The binder covers a largely helical face of a carrier domain-containing protein from Gemmatimonadota, where hydrophobic side chains lie beside an acidic rim and a loop. It is an 89-residue minibinder that presents mainly its second and third helices. All structures and binding effects here are computed, not measured.

Target: MSPRSEDFEAGMVAWLNAHFASEGVVVGAETLLFDGGLINSIRVLELIAWTEDAIGMEIPDSRIRMDNFRTIRRIAQVFIEEGTDVAA

Starting binder: SSRSRRLEKIAERLERLLRQFADQLPSHEERRFPYFVLFLVQDVAEAESPESREWYKSQLRLAVSDFERIFGGSPSATEIRRLLREVLQ

Predicted complex (target, then binder):
Amino acid sequence: MSPRSEDFEAGMVAWLNAHFASEGVVVGAETLLFDGGLINSIRVLELIAWTEDAIGMEIPDSRIRMDNFRTIRRIAQVFIEEGTDVAA
Amino acid sequence: SSRSRRLEKIAERLERLLRQFADQLPSHEERRFPYFVLFLVQDVAEAESPESREWYKSQLRLAVSDFERIFGGSPSATEIRRLLREVLQ
């Protein structure tokens, strides 16, 4: 995992723990974001926007899929390591 | 099965309608949510197990509630909303 991906993960971990997580709940890079109810269909839009700000570009519409956003590690893998160039 | 075939037909219609609906929206930001809904419908239709399907349906139910809140006044989304409710049945 690249330093850029590590920085991305750490930033999103901090953001989620500060912004969305309830008191006493700790989100990590491998936390399943939808399974525990932390992220739902509207909150995922905030997650997408945060990701776009972090990578400096818009995510293609074909990549807006729940499975790409299920963990912070997955988001970094898809959008930092692999980039935004993926067929549906 | 007849349920699986019905779900596939509904998902195919929703794909066409949701793509058309999303494509007429003017910005990338506005298109994100309809595409998220579309791919979640496909996840429901393509689920490999009843447990997976029910999990995706639970997520889709939340998304449909939000879709109706955001686009409930849009005539161009009327058939989409009807079909989304059918997927959740």

Each round is compared with the template, the best design so far.

## Round 1: L40R/R69H

With L40R/R69H, the binder is predicted to bind much less avidly. Its L40 rests against target M66, while its R69 only grazes target I42. The variant cannot be placed reliably; a charge beside the methionine is a plausible cause.

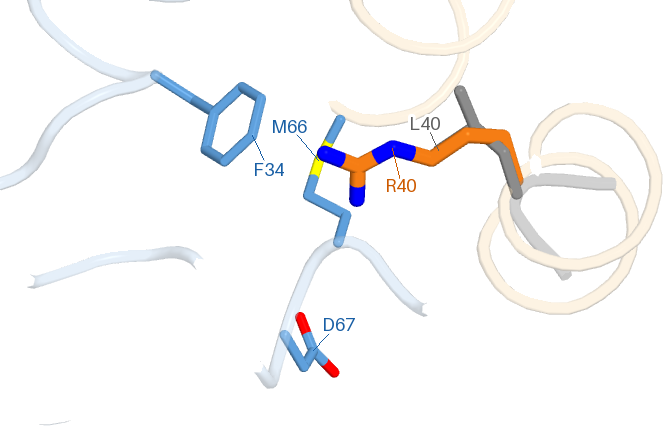
L40R overlaid on the template's pose near target F34, M66 and D67, with the old side chain gray, the new one orange and target residues blue. In every panel, a dashed line is a polar contact in that particular model; the discussion ignores those that don't recur across predictions.

## Round 2: F36M/D66V

For the F36M/D66V variant, we'd expect far weaker binding than the template's. Binder F36 sits among target S41, V44, I64 and M66, and binder D66 hydrogen-bonds to S41. No dependable pose emerges, perhaps because both a rigid ring and a hydrogen-bond acceptor are gone.

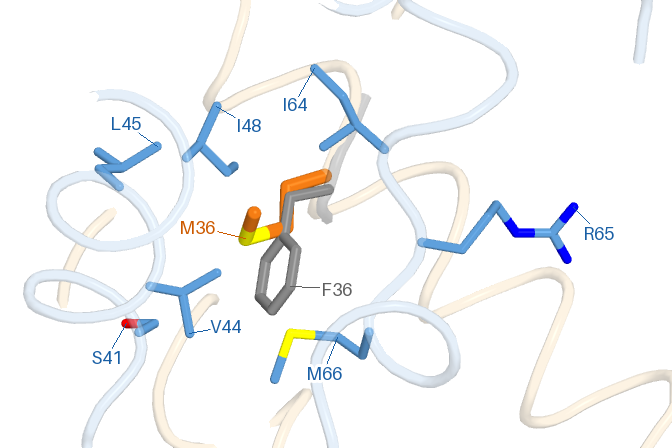
F36M among target S41, V44, I64 and M66.

## Round 3: R31I/F36Y

When you put R31I/F36Y into the binder, predicted affinity falls steeply. Its R31 merely brushes target D61, whereas tyrosine brings a hydroxyl into the mostly nonpolar site around its F36. That could be costly, but the pose is too uncertain to tell.

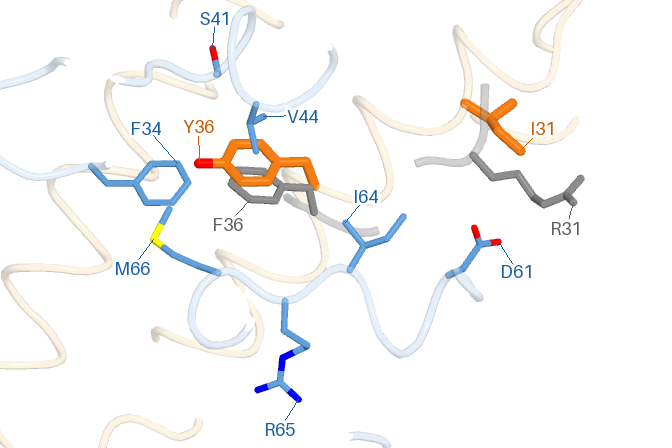
F36Y and R31I near target V44, D61, I64 and M66.

## Round 4: H28R/D66S

The H28R/D66S form is predicted to grip the target less tightly. On the binder's second helix, R28 forms salt bridges with target E52 and E58 but gives up histidine's hydrogen bonds to D61 and the I59 backbone. Binder S66 keeps the bond to target S41. Binder R32 and F36 lose packing against target I48 and S41 respectively, so the new ion pairs may come at the expense of fit.

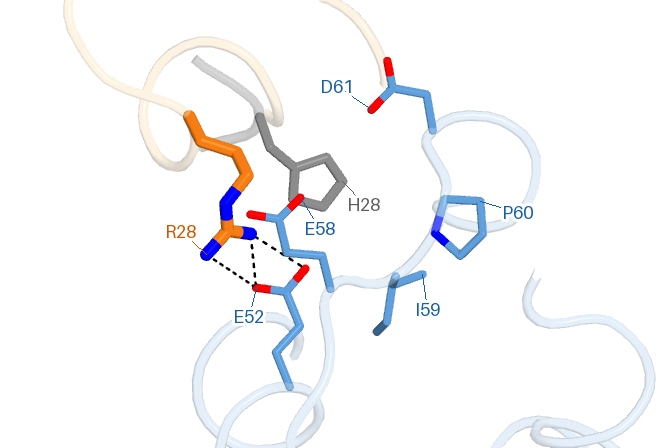
H28R beside target E52, E58, I59 and D61.

## Round 5: F36W/F39W

With F36W/F39W, the binder is expected to bind about as before. Its W36 retains target V44, I64 and M66, trading S41 for F34 and R65. Its W39 stays against target R65 and swaps contact with S62 for a hydrogen bond to the D61 backbone. There seems to be room for larger rings, without net benefit.

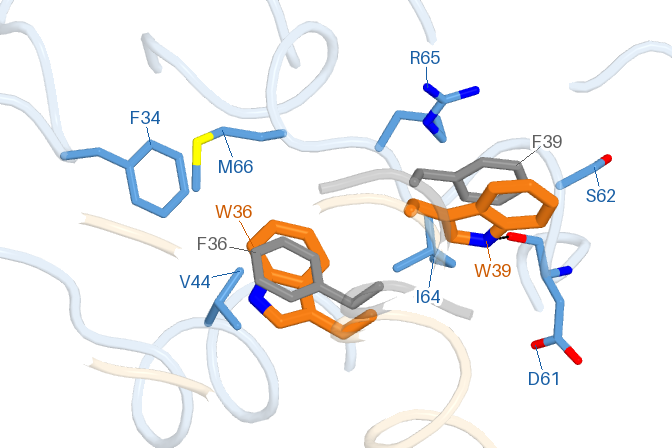
F36W and F39W against target F34, D61, I64, R65 and M66.

## Round 6: R31K/Q59E

For R31K/Q59E, we'd expect binding far below the template's, and the model settles on no clear arrangement. The replacement at binder 31 conserves a peripheral charge. Binder Q59, however, lies against target M66, so glutamate may put an unwelcome charge on that hydrophobic patch.

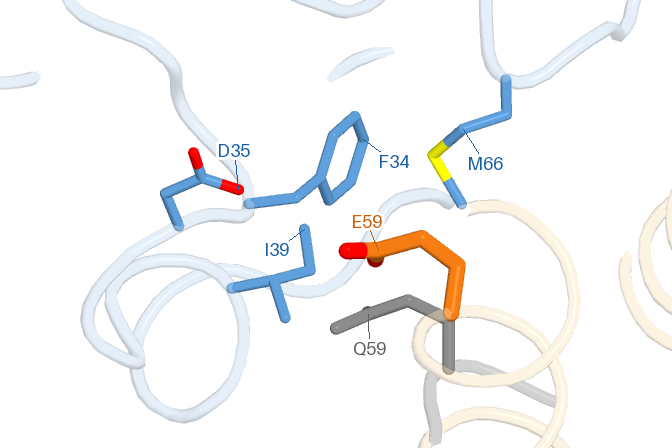
Q59E near target F34, D35 and M66.

## Round 7: F39H/D43L

Put F39H/D43L into the binder and computed affinity drops sharply. Both positions face target R65: binder F39 lies against it and D43 forms a salt bridge with it. Leucine cannot keep that bridge, a possible explanation, though the variant's placement is unreliable.

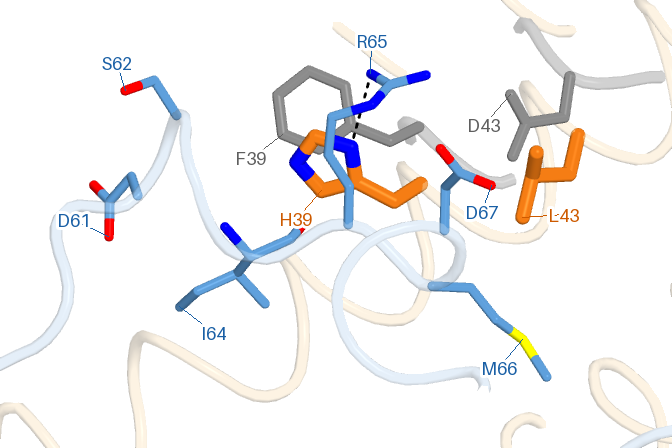
F39H and D43L near target S62, R65 and D67.

## Round 8: R31N/I70F

The R31N/I70F form is modelled as gripping less tightly. Binder F70 makes fuller contact with target I42 than isoleucine did, but N31 loses arginine's light touch on target D61, and binder R32 leaves target I48. The added bulk at the edge apparently does not compensate.

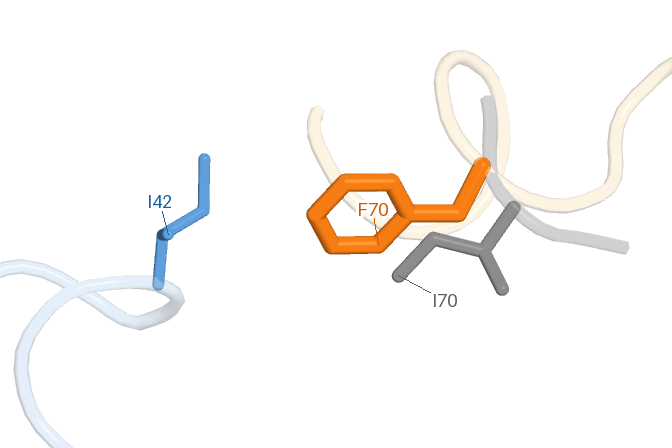
I70F beside target I42.

## Round 9: R32K/L62M

With R32K/L62M, the binder is predicted to bind more avidly. Its K32 preserves arginine's salt bridge to target E52 and its packing against I48, and also reaches I64. The slimmer lysine may better suit this boundary between hydrophobic and acidic surface. Binder M62, like leucine, only skims target S41, and the two effects cannot be separated. This pair enters the template.

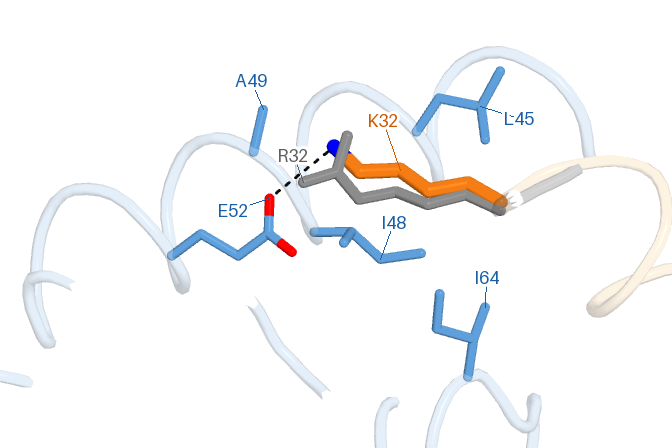
R32K among target I48, E52 and I64.

## Round 10: L40M/M62L

For L40M/M62L, we'd expect weaker binding than the new template's. Binder M40 still meets target M66, now joined by binder Y56, and the restored L62 remains marginal. The contacts do not explain the decline.

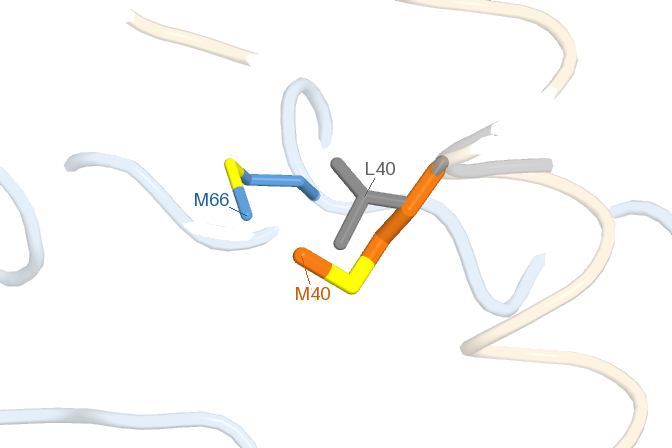
L40M against target M66.

## Round 11: Y35F/F36L

When you introduce Y35F/F36L, predicted affinity falls a long way. Binder F35 still lies against target D61. Binder L36 keeps target S41, V44, I64 and M66 but misses F34, which phenylalanine reaches in this template. Leucine may underfill the site, although the lost tyrosine hydroxyl could also matter.

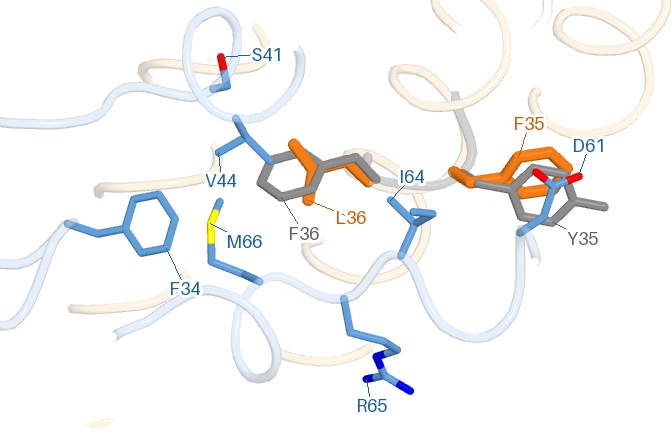
F36L and Y35F near target F34, V44, D61, I64 and M66.

## Round 12: K32L/F39V

The K32L/F39V form is expected to grip far less tightly, with no trustworthy pose. Leucine at binder 32 cannot pair with target E52, and valine at 39 is probably too short to cover target S62 and R65 as phenylalanine does.

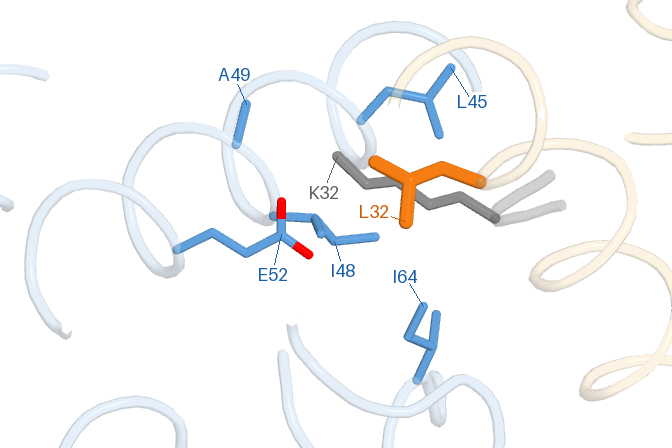
K32L near target I48, E52 and I64.

## Round 13: M62S/V64A

With M62S/V64A, the binder is predicted to bind more avidly. Both replacements shrink side chains on its third helix. Position 62 still only grazes target S41, and position 64 has no lasting contact before or after. The contacts offer no explanation; a change in the binder's own helix packing is conceivable. Both are carried forward.

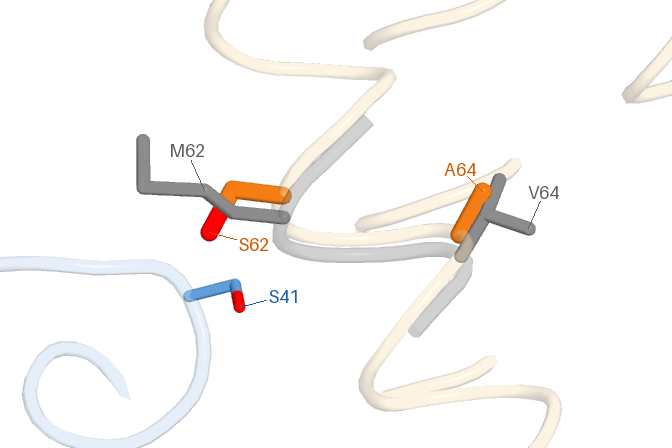
M62S and V64A, with target S41.

## Round 14: H28R/D66L

For H28R/D66L, we'd expect much weaker binding than the template's. Binder R28 pairs with target E58 but loses histidine's hydrogen bonds to E52, D61 and the I59 backbone. Binder L66 touches target S41 without hydrogen-bonding to it, although the backbone of binder A63 now does. Binder F36 also loses target F34 and S41, suggesting disruption at the center of the interface.

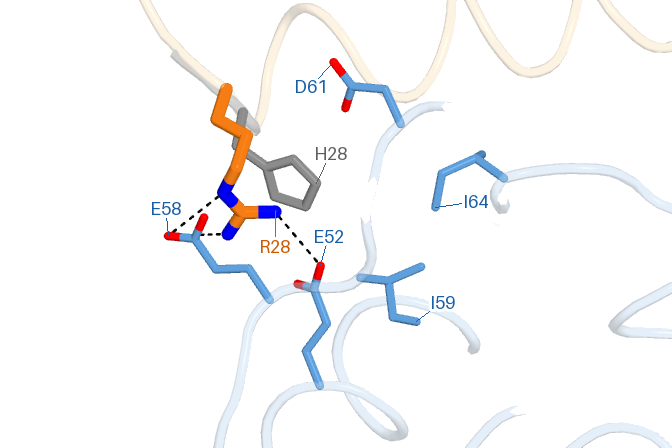
H28R near target E52, E58, I59 and D61.

## Round 15: F36E/Y56H

Put F36E/Y56H into the binder and modelled affinity plunges, leaving the pose undetermined. Glutamate at binder 36 would bury a charge among target F34, V44, I64 and M66. Histidine at 56 may also fall short of tyrosine's hydrogen-bond partner, target D67.

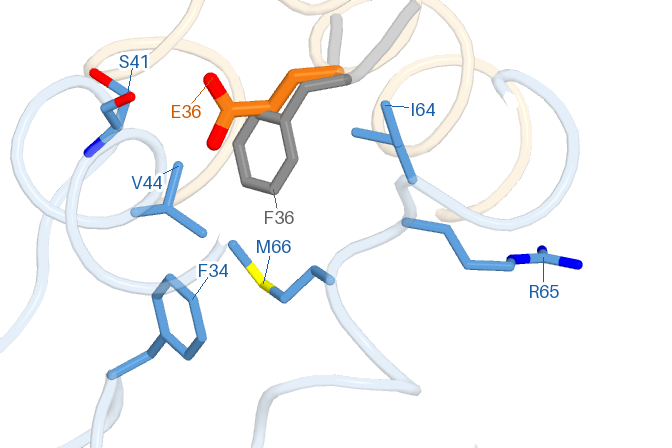
F36E overlaid on the template's pose among target F34, V44, I64 and M66.

## Round 16: Y35I/F39N

The Y35I/F39N form is predicted to grip more tightly. Binder I35 keeps target D61 and adds I64. Binder N39 gives up target S62 but stays against R65 and hydrogen-bonds to the backbone of D61 and I64; a small amide plausibly suits these available backbone groups.

The neighbors adjust too: target D61 now pairs with binder R19 instead of R31 and H28, and binder F33 reaches target I42. Neither replacement can be credited alone, and both join the template.

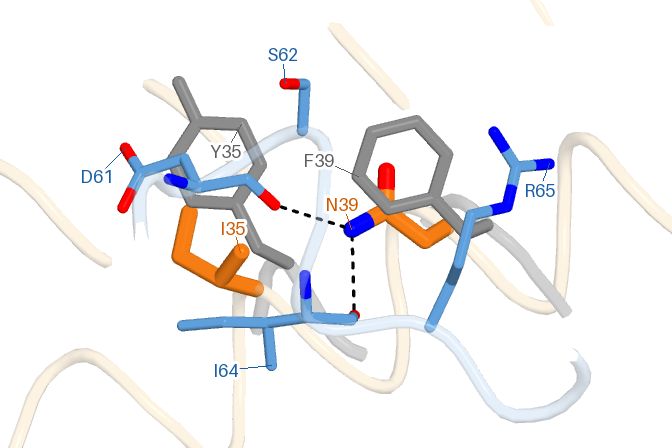
F39N and Y35I against target D61, S62, I64 and R65.

## Round 17: P26K/L40T

With P26K/L40T, the binder is expected to bind much less avidly. Its loop position 26 makes no persistent contact either way, while T40 nearly loses target M66 and H28 loses its hydrogen bond to target E52. Threonine is probably too small and polar here, though removing proline may also alter the loop.

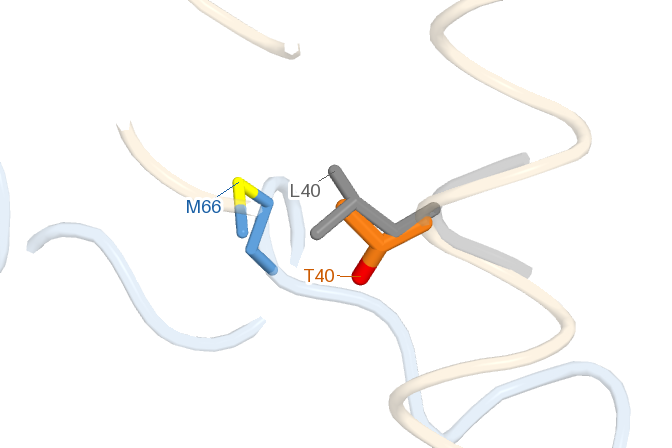
L40T beside target M66.

## Round 18: D23A/H28K

For D23A/H28K, we'd expect binding on par with the template's. Binder K28 exchanges histidine's hydrogen bond to target E52 for a salt bridge to E58. Binder position 23 stays clear of the target, while binder R19 loses target D61 and K32 regains target I64. These changes seem to cancel, and the template stands.

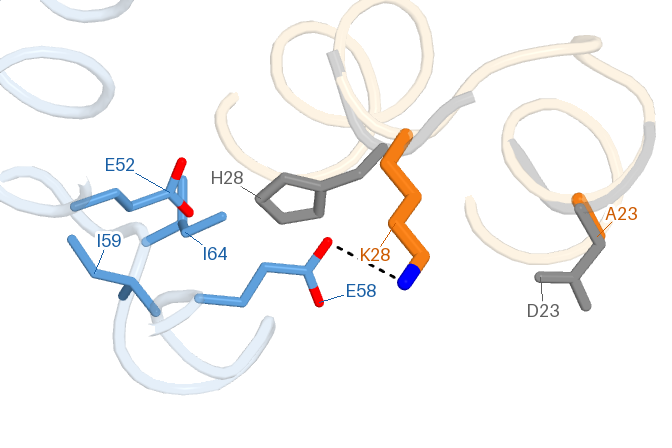
H28K near target E52, E58 and I64.

## What this target asks of a binder

The best design comes from round 16. It carries R32K/Y35I/F39N/L62S/V64A and is predicted to bind far better than the starting binder, with a confidently modelled interface.

Final binder: SSRSRRLEKIAERLERLLRQFADQLPSHEERKFPIFVLNLVQDVAEAESPESREWYKSQLRSAASDFERIFGGSPSATEIRRLLREVLQ

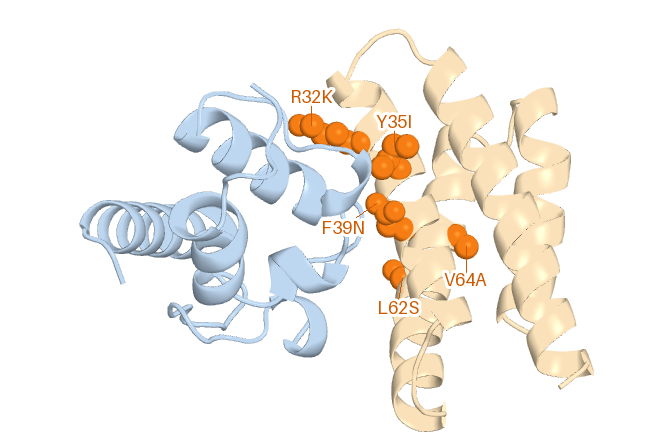
The final complex, with the target pale blue, the binder pale orange and side chains that differ from the start as orange spheres.

The predictions favor a hydrophobic center: binder F36 among target F34, V44, I64 and M66, with L40, W55 and Q59 also covering M66, and F33 against target I42 and L45. Position 36 seems to need a large, mostly nonpolar ring. Tryptophan is tolerated there, while tyrosine, methionine, leucine and glutamate appear only in much poorer variants.

Around that center, they favor binder K32 spanning target I48 and E52, I35 against target I64, and N39 bonding to the target loop's backbone. The other polar links worth keeping run from binder H28, R19, D43, Y56 and D66 to target E52, D61, R65, D67 and S41, respectively. Small residues at binder 62 and 64 are favored together, for reasons that remain unclear.

Since every replacement is tested in a pair, individual warnings are tentative. The predictions argue against new charges in the hydrophobic center, replacing binder L40, arginine at binder 28, and hydrophobic replacements for the binder's K32, D43 or D66.